# Fitting a nanobody to a bacterial glutathione peroxidase

The binder, a nanobody, covers a patch of bacterial glutathione peroxidase where glycine-rich loops meet helices bearing aromatic and polar side chains.

Target sequence: MKKLLYLLILLSSTAMAQGSFYDFKMASIDGETIDFSKYKGQKVLIVNTASECGYTPQYEDLQALHEQFGGKVTVLGFPANNFGGQEPGSNLQIAQFCKKNYGVSFQLFEKIDVVGKNTAPLYTWLEKQTGKAPTWNFCKYLIDENGKVVQFFPSAVNPMDEQVTGLL

Starting nanobody: QVQLVESGGGLVQAGGSLRLSCAASGFTISFANIAWFRRAPGKEREFVAYIGAIVGRTEYTDSVKGRFTISRDHAKNTVSLQMNSLRPEDTAVYYCAKVFRYPDGDEYYWGQGTRVTVSA

In silico complex, binder last:
């Protein structure tokens, strides 16, 4: 009786832990809550982004990936100011910049921290799954159709590189 | 074709003013990181002013702070450098550059340069 009740309490405690990719809920850049359960059965490419980086032209390649591989991968962009202060804008300024300069139509999220003291839970989870945190702007994580992180890509790996597209 | 073309250089007396312009073709300058550099005779190219892509944050080297103003004109697709209270030591070829910021340092796509001569 007491041991069985103790076991049920422990199971309740573990149910409170961040368990899977599909348990995340995050605000879009427009302020809408996005439930990640909608990505079940899809490959997902997660990218931390910036507007003032040497790699910012990769937005063109991310958009191309979105347009050409949209049935095989979903691209999610996470603006972050953690590297060189290269994302200083508001969410509105970032959204306008991406649309106007690169025609971005894939999902962008609100600006978050991806490293350091205030790292967003998603990026803490990504690091836990891979042993890899972002090292600069435009690092990428590939999530398979089952919500498992299968690859980390450093900033210099272009989204349209065979290393990426060969896994889709 | 991506190009940057500086204009507005010339001869001016000390205490005078000049306005330099940087015009882009092949890209939208109003959403690029843009810097002005200068090279005085016999010296290395030095940083003068910067304007960032998204919020237009500006930076200046100390020797020009309060005298020079970098600005962006979205309608003309230009970046300008207003140079006031010019001194003989401001004499240089002035270069506009598109700035690419990487972990190991910045890379630049340079304009041709425009000459500024400040007479005593």
């Amino acid at each position: 009786m007491k041991k069985l009740l103790y076991l049920l309490i422990l199971l309740s405690s573990t149910a409170m832990a961040q368990g899977s990719f599909y348990d995340f809920k995050m605000a879009s850049i427009d302020g809408e809550t996005i439930d990640f359960s909608k990505y079940k059965g899809q490959k997902v490419l997660i990218v931390n982004t910036a507007s003032e980086c040497g790699y910012t032209p990769q937005y063109e390649d991310l958009q191309a990936l979105h347009e050409q591989f949209g049935g095989k991968v979903t691209v999610l962009g996470f603006p972050a100011n953690n590297f060189g202060g290269q994302e200083p804008g508001s969410n509105l300024q970032i959204a306008q910049f991406c649309k106007k300069n690169y025609g971005v139509s894939f999902q962008l999220f609100e600006k978050i921290d991806v490293v350091g003291k205030n790292t967003a839970p998603l990026y803490t989870w990504l690091e836990k799954q891979t042993g890899k945190a972002p090292t600069w702007n435009f690092c990428k994580y590939l999530i398979d159709e089952n919500g498992k992180v299968v690859q980390f890509f450093p900033s210099a790996v272009n989204p349209m590189d065979e290393q990426v597209t060969g896994l889709l | 074709q991506v190009q940057l073309v500086e204009s507005g250089g010339g001869l001016v007396q000390a205490g005078g003013s000049l306005r330099l312009s940087c015009a882009a073709s092949g890209f939208t300058i109003s959403f690029a990181n843009i810097a002005w550099f200068r090279r005085a005779p016999g010296k290395e190219r030095e940083f003068v002013a910067y304007i960032g892509a998204i919020v237009g944050r500006t930076e200046y080297t100390d020797s020009v702070k309060g005298r020079f103003t970098i600005s962006r004109d979205h309608a003309k697709n230009t970046v300008s450098l207003q140079m006031n209270s010019l001194r003989p030591e401001d004499t240089a070829v002035y270069y506009c550059a598109k700035v690419f910021r990487y972990p190991d340092g910045d890379e630049y796509y340079w304009g041709q340069g425009t000459r500024v001569t400040v007479s005593a």

All structures here are predicted, and the effect of each substitution is judged from the computed interface rather than measured. Numbering is sequential along each chain, without an antibody scheme. Every design alters the current lead, the best nanobody so far, whose binding loops are called CDR1, CDR2 and CDR3.

## Design 1: leucine in place of Arg101

Problem. Arg101 in CDR3 forms a backbone-to-backbone hydrogen bond with target Gly54. What does leucine do here?

Solution. The design ranks better and becomes the current lead. Leu101 keeps the bond and also rests against target Gln86, perhaps settling there more easily than a flexible, charged arginine.

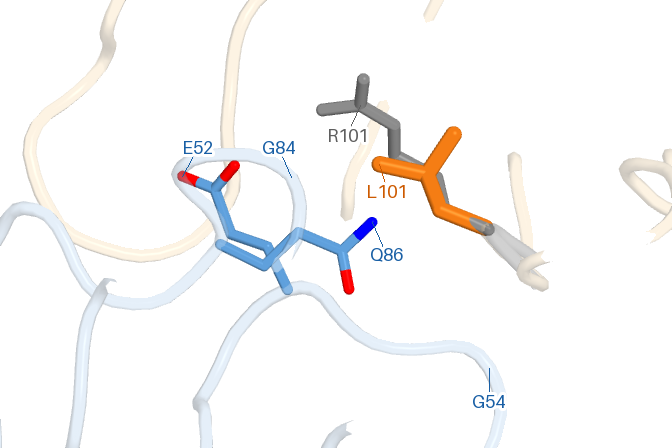
Leucine (orange) in place of Arg101 (gray), with target Glu52, Gly54, Gly84 and Gln86 in blue. In every panel, a dashed line is a polar contact in that particular model; the discussion ignores those that don't recur across predictions.

## Design 2: histidine in place of Arg57, threonine in place of Leu101

Problem. Arg57 in CDR2 forms a salt bridge with target Glu52, while Leu101 meets target Gly54 and Gln86. How do histidine and threonine compare?

Solution. By the model, binding is far less likely, and no reliable pose emerges. Shorter and mostly neutral, histidine probably cannot keep the salt bridge, but either substitution could be responsible.

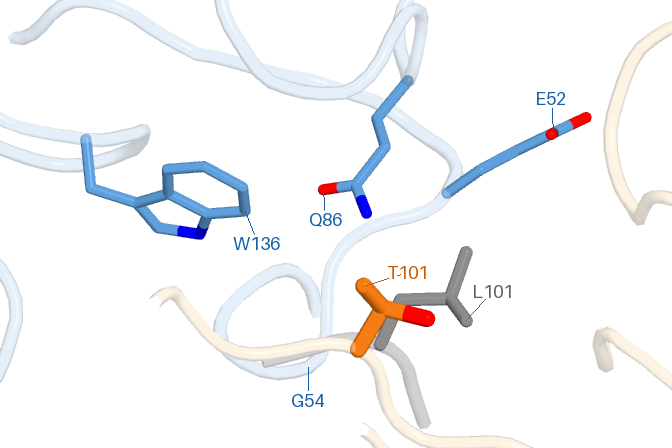
Threonine in place of Leu101, with target Glu52, Gly54, Gln86 and Trp136.

## Design 3: threonine in place of Leu101

Problem. What if threonine alone replaces the leucine beside target Gly54 and Gln86?

Solution. This too ranks far worse, with no dependable placement, so threonine suffices for a large loss. Polar and branched next to the backbone, it may fit Gln86 poorly or strain the bond to Gly54.

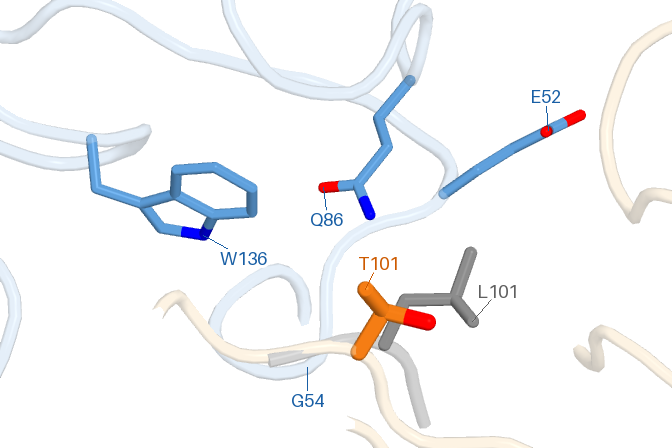
Threonine in place of Leu101, near target Glu52, Gly54, Gln86 and Trp136.

## Design 4: lysine in place of Ala53, serine in place of Pro103

Problem. Ala53 in CDR2 grazes target Ser51, Glu52 and Phe97, and Pro103 in CDR3 lies against target Trp136. What follows with lysine and serine?

Solution. The pair ranks far worse, and the model cannot settle on a complex. Lysine may be too long for its space, or serine may lose proline's rigid ring contact with tryptophan.

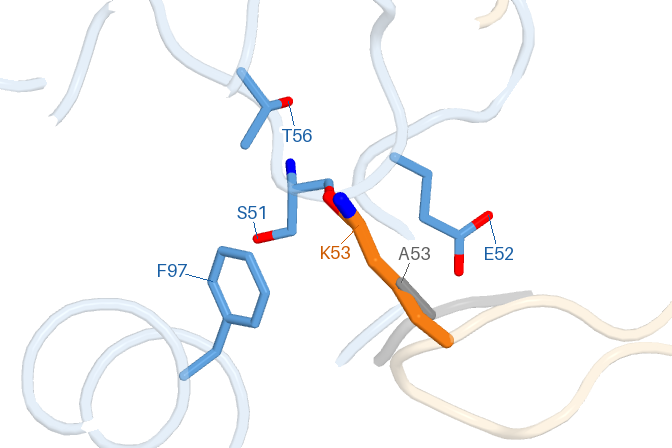
Lysine in place of Ala53, with target Ser51, Glu52, Thr56 and Phe97.

## Design 5: tryptophan in place of Tyr102

Problem. The binder's Tyr102 sits against target Gly54 and Tyr55 and hydrogen-bonds to the Gly54 backbone. How does a larger aromatic fare?

Solution. The model finds it far less likely to bind and gives no trustworthy pose. Tryptophan is broader and lacks the hydroxyl, so shape or hydrogen bonding may matter more than ring area.

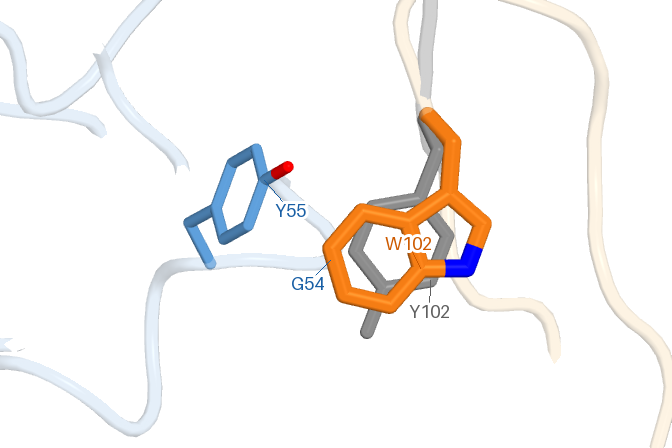
Tryptophan in place of binder Tyr102, with target Gly54 and Tyr55.

## Design 6: methionine in place of Ser30, threonine in place of Phe31

Problem. In CDR1, Ser30 has no lasting target contact, while Phe31 touches target Phe97 and Asn101. What happens when the first grows and the second shrinks?

Solution. Binding becomes more likely, by the model, and both substitutions join the current lead. Met30 reaches target Phe97, while Thr31 still meets Phe97 and Asn101. Added nonpolar contact with this helix may explain the gain, though neither substitution is tested alone.

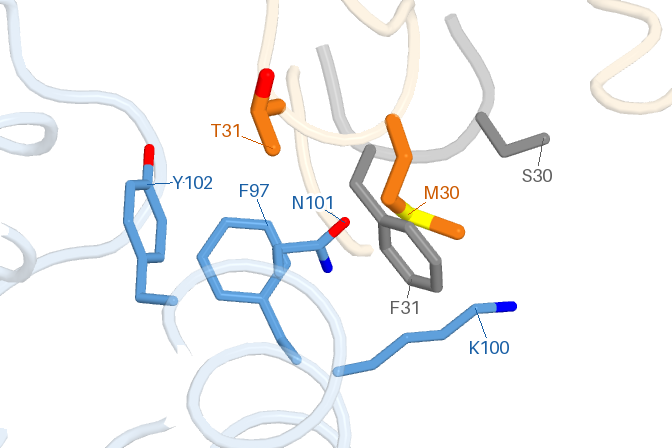
Methionine in place of Ser30 and threonine in place of Phe31, with target Phe97, Lys100, Asn101 and Tyr102.

## Design 7: tryptophan in place of Val55

Problem. Val55 in CDR2 leans on target Pro88. What does tryptophan do at this spot?

Solution. It ranks far worse, leaving the binder's position uncertain. Aromatic rings often stack well on proline, but there is probably too little room here.

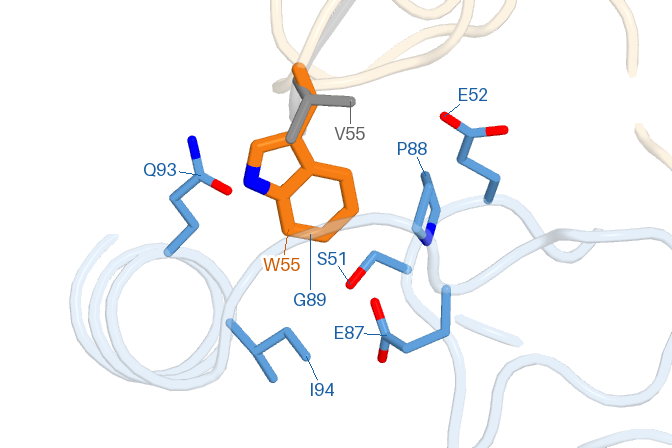
Tryptophan in place of Val55, with target residues including Glu87, Pro88, Gly89 and Gln93.

## Design 8: serine in place of Phe100, arginine in place of Tyr102

Problem. The binder's Phe100 and Tyr102 both cover target Gly54, and the tyrosine also bonds to its backbone and touches target Tyr55. How do serine and arginine compare?

Solution. They make binding far less likely, by the model, with no clear pose. Losing flat rings over an exposed glycine is a plausible cause, although each substitution's share is unknown.

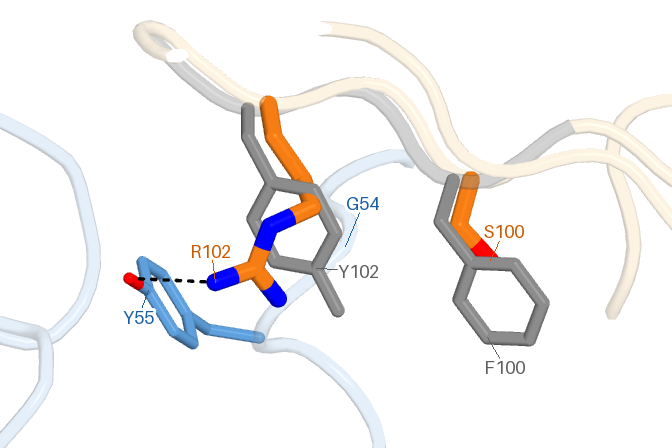
Serine in place of Phe100 and arginine in place of binder Tyr102, with target Gly54 and Tyr55.

## Design 9: alanine in place of Val55, asparagine in place of Asp104

Problem. Val55 touches target Pro88, whereas Asp104 in CDR3 has no consistent partner on the target. What comes of trimming one and neutralizing the other?

Solution. The design ranks worse. Ala55 still meets Pro88, and binder Ile54 gains contact with target Glu52 and Gly89, so the contacts do not explain the decline.

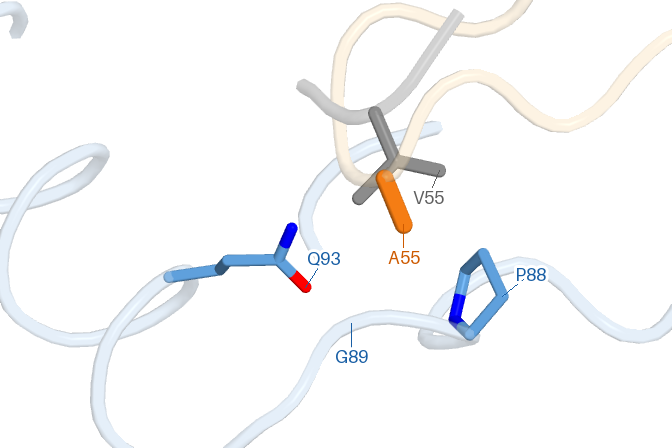
Alanine in place of Val55, with target Pro88, Gly89 and Gln93.

## Design 10: leucine in place of Val55, arginine in place of Leu101, glutamate in place of Pro103

Problem. Val55 meets target Pro88, Leu101 meets target Gly54 and Gln86, and Pro103 meets target Trp136. Where does changing all three leave the design?

Solution. It ranks far worse. Leu55 extends to target Gly89 and Gln93, Arg101 keeps Gly54 but loses Gln86, and Glu103 stays against Trp136. Binder Arg57 gains a hydrogen bond to the backbone of target Gly85, while binder Tyr50 loses its bond to target Glu52. The losses may outweigh the additions, but no single substitution can be blamed.

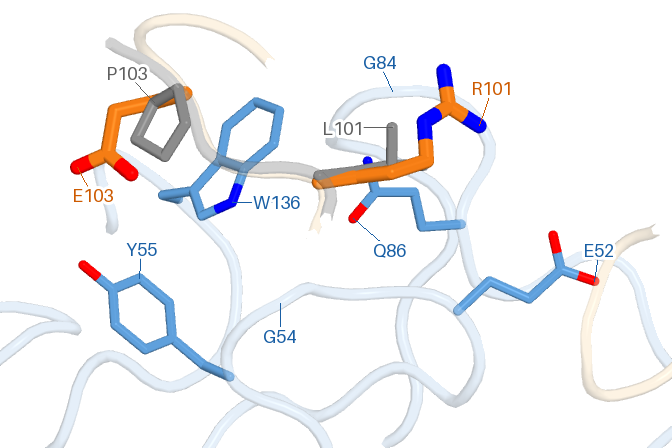
Arginine in place of Leu101 and glutamate in place of Pro103, with target residues including Gly54, Gln86 and Trp136.

## Design 11: asparagine in place of Asp104

Problem. Asp104 makes no persistent contact with the target. What does asparagine do on its own?

Solution. By the model, the nanobody is less likely to bind. Asn104 also lacks a stable contact, so the cause is unclear, perhaps charge or loop shape. This substitution could account for the decline in design 9.

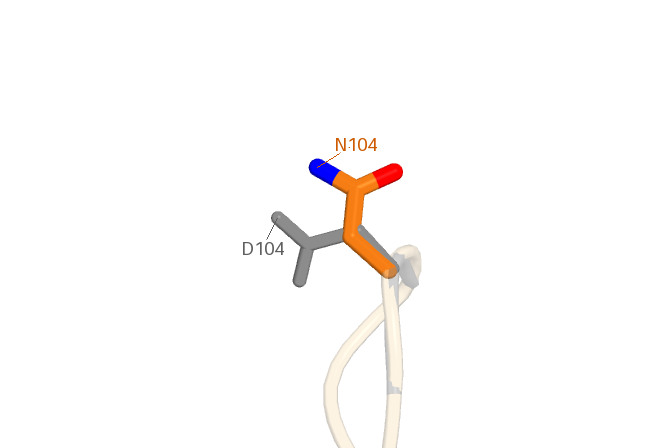
Asparagine in place of Asp104, with no target residue near enough to draw.

## Design 12: glutamate in place of Gly52, proline in place of Ala53

Problem. The binder's Gly52 and Ala53 both brush target Glu52, and Ala53 also skims target Ser51. How do glutamate and proline fare?

Solution. The ranking is far worse, and no convincing complex forms. The new glutamate may repel the target's, or proline may distort CDR2.

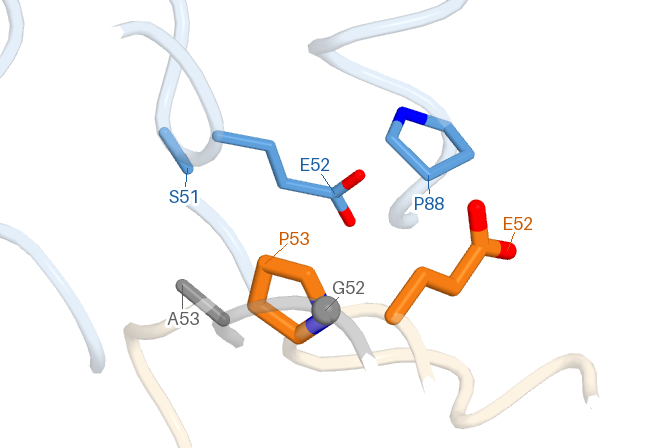
Glutamate in place of Gly52 and proline in place of Ala53, with target Ser51, Glu52 and Pro88.

## Design 13: threonine in place of Tyr50, valine in place of Leu101

Problem. Tyr50 in CDR2 hydrogen-bonds to target Glu52, and Leu101 engages target Gly54 and Gln86. What do smaller side chains bring?

Solution. The model rates binding far less likely and cannot place the nanobody reliably. Threonine probably falls short of Glu52, and valine branches like the threonine of design 3, so either may contribute.

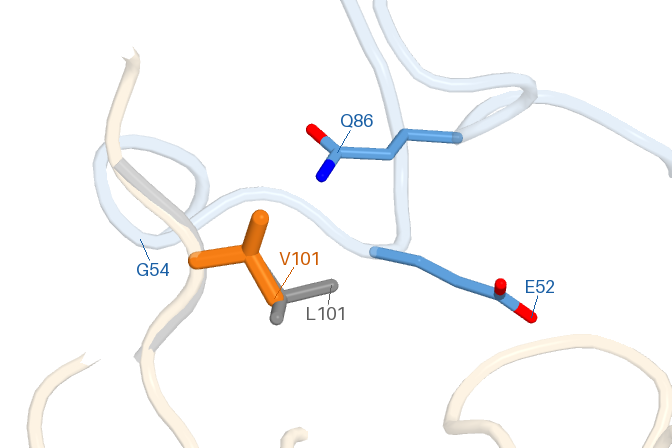
Valine in place of Leu101, with target Glu52, Gly54 and Gln86.

## Design 14: glycine in place of Val55, arginine in place of Leu101

Problem. Val55 rests on target Pro88, and Leu101 adjoins target Gly54 and Gln86. How does pairing glycine with arginine turn out?

Solution. This combination ranks far worse. Gly55 leaves Pro88 and only grazes target Gln93, while binder Ile54 gains target Glu52. Arg101 retains leucine's partners and bonds to the backbone of target Gly84, so merely touching Gln86 is not enough. Lost Pro88 contact may compound the cost of undoing design 1.

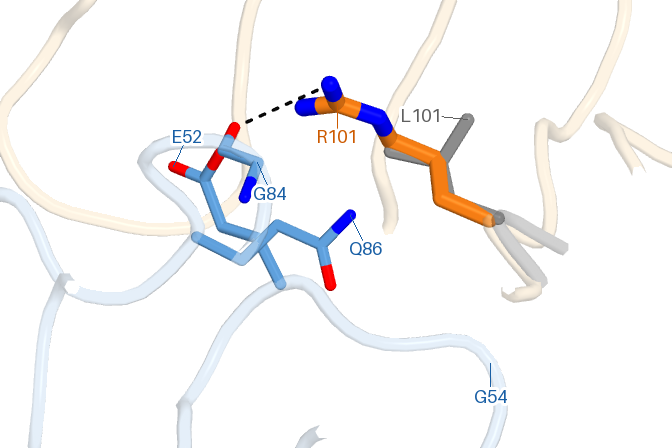
Arginine in place of Leu101, with target Glu52, Gly54, Gly84 and Gln86.

## Design 15: phenylalanine in place of Ile54, arginine in place of Leu101

Problem. Ile54 in CDR2 sits among target Ser51, Gln93, Ile94 and Phe97, and Leu101 beside target Gly54 and Gln86. What do phenylalanine and arginine change?

Solution. Binding is far less likely, by the model. Phe54 keeps Ser51 and Phe97 but loses Gln93 and Ile94, suggesting a poorer fit against the helix. Arg101 holds leucine's contacts and adds a salt bridge to target Glu52, yet may share the blame.

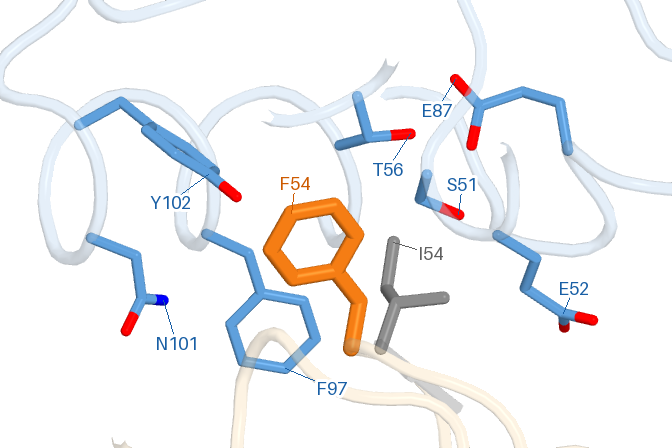
Phenylalanine in place of Ile54, with target residues including Ser51, Glu52 and Phe97.

## Design 16: serine in place of Thr28, alanine in place of Val55, leucine in place of Phe100

Problem. Thr28 in CDR1 has no regular target contact, Val55 touches target Pro88, and Phe100 covers target Gly54. What happens when all three shrink?

Solution. The design ranks better and becomes the current lead. Ser28 still lacks a partner, Ala55 keeps Pro88, and Leu100 only skims Gly54. Binder Met30 gains target Lys100, and binder Ile54 gains target Glu52. Smaller side chains may let the loops settle differently, but the contacts give no clear explanation and no substitution earns individual credit.

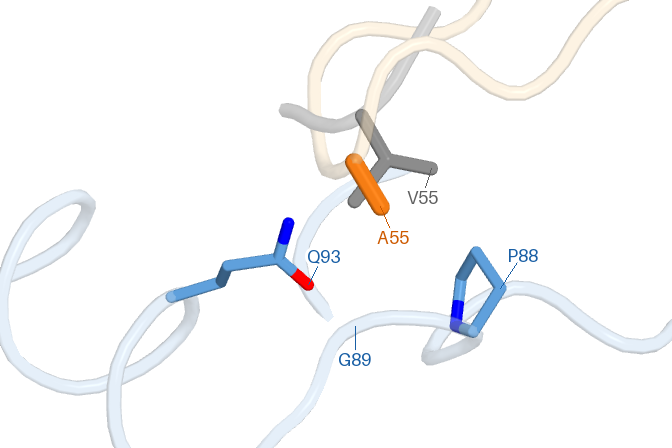
Alanine in place of Val55, beside target Pro88, Gly89 and Gln93.

## What this target wants from a binder

Design 16 is the best overall and ranks far better than the start, with a moderately confident predicted interface. It carries Leu101 from design 1, Met30 and Thr31 from design 6, and its own Ser28, Ala55 and Leu100.

Final nanobody: QVQLVESGGGLVQAGGSLRLSCAASGFSIMTANIAWFRRAPGKEREFVAYIGAIAGRTEYTDSVKGRFTISRDHAKNTVSLQMNSLRPEDTAVYYCAKVLLYPDGDEYYWGQGTRVTVSA

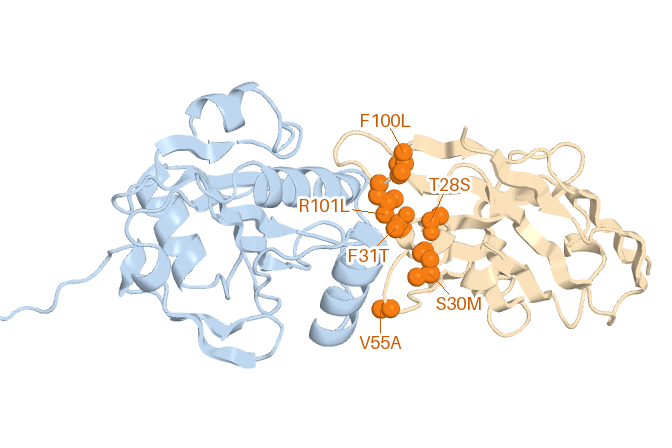
The final complex, with the target pale blue, the binder pale orange and side chains that differ from the start as orange spheres.

The predictions favor polar partners around target Glu52: hydrogen bonds from binder Asn33 and Tyr50, and a salt bridge from Arg57. Along the helix carrying target Phe97, they favor the binder's aliphatic Ile54 and small Ala53, with Met30 and Thr31 alongside. None of these positions is varied alone, so their individual roles remain inferences.

Against target Pro88, the model prefers a compact nonpolar residue, alanine or valine, at binder position 55. In CDR3 it favors Leu101 bonding through its backbone to target Gly54, Tyr102 over target Gly54 and Tyr55, and Pro103 against target Trp136.

The clearest things to avoid, by the model, are tryptophan at binder position 55 or 102, threonine at 101 and asparagine at 104. Larger or charged residues at binder positions 52 and 53 are also suspect. Overall, the predictions appear to reward side chains that fit the available space more than those that simply add contacts.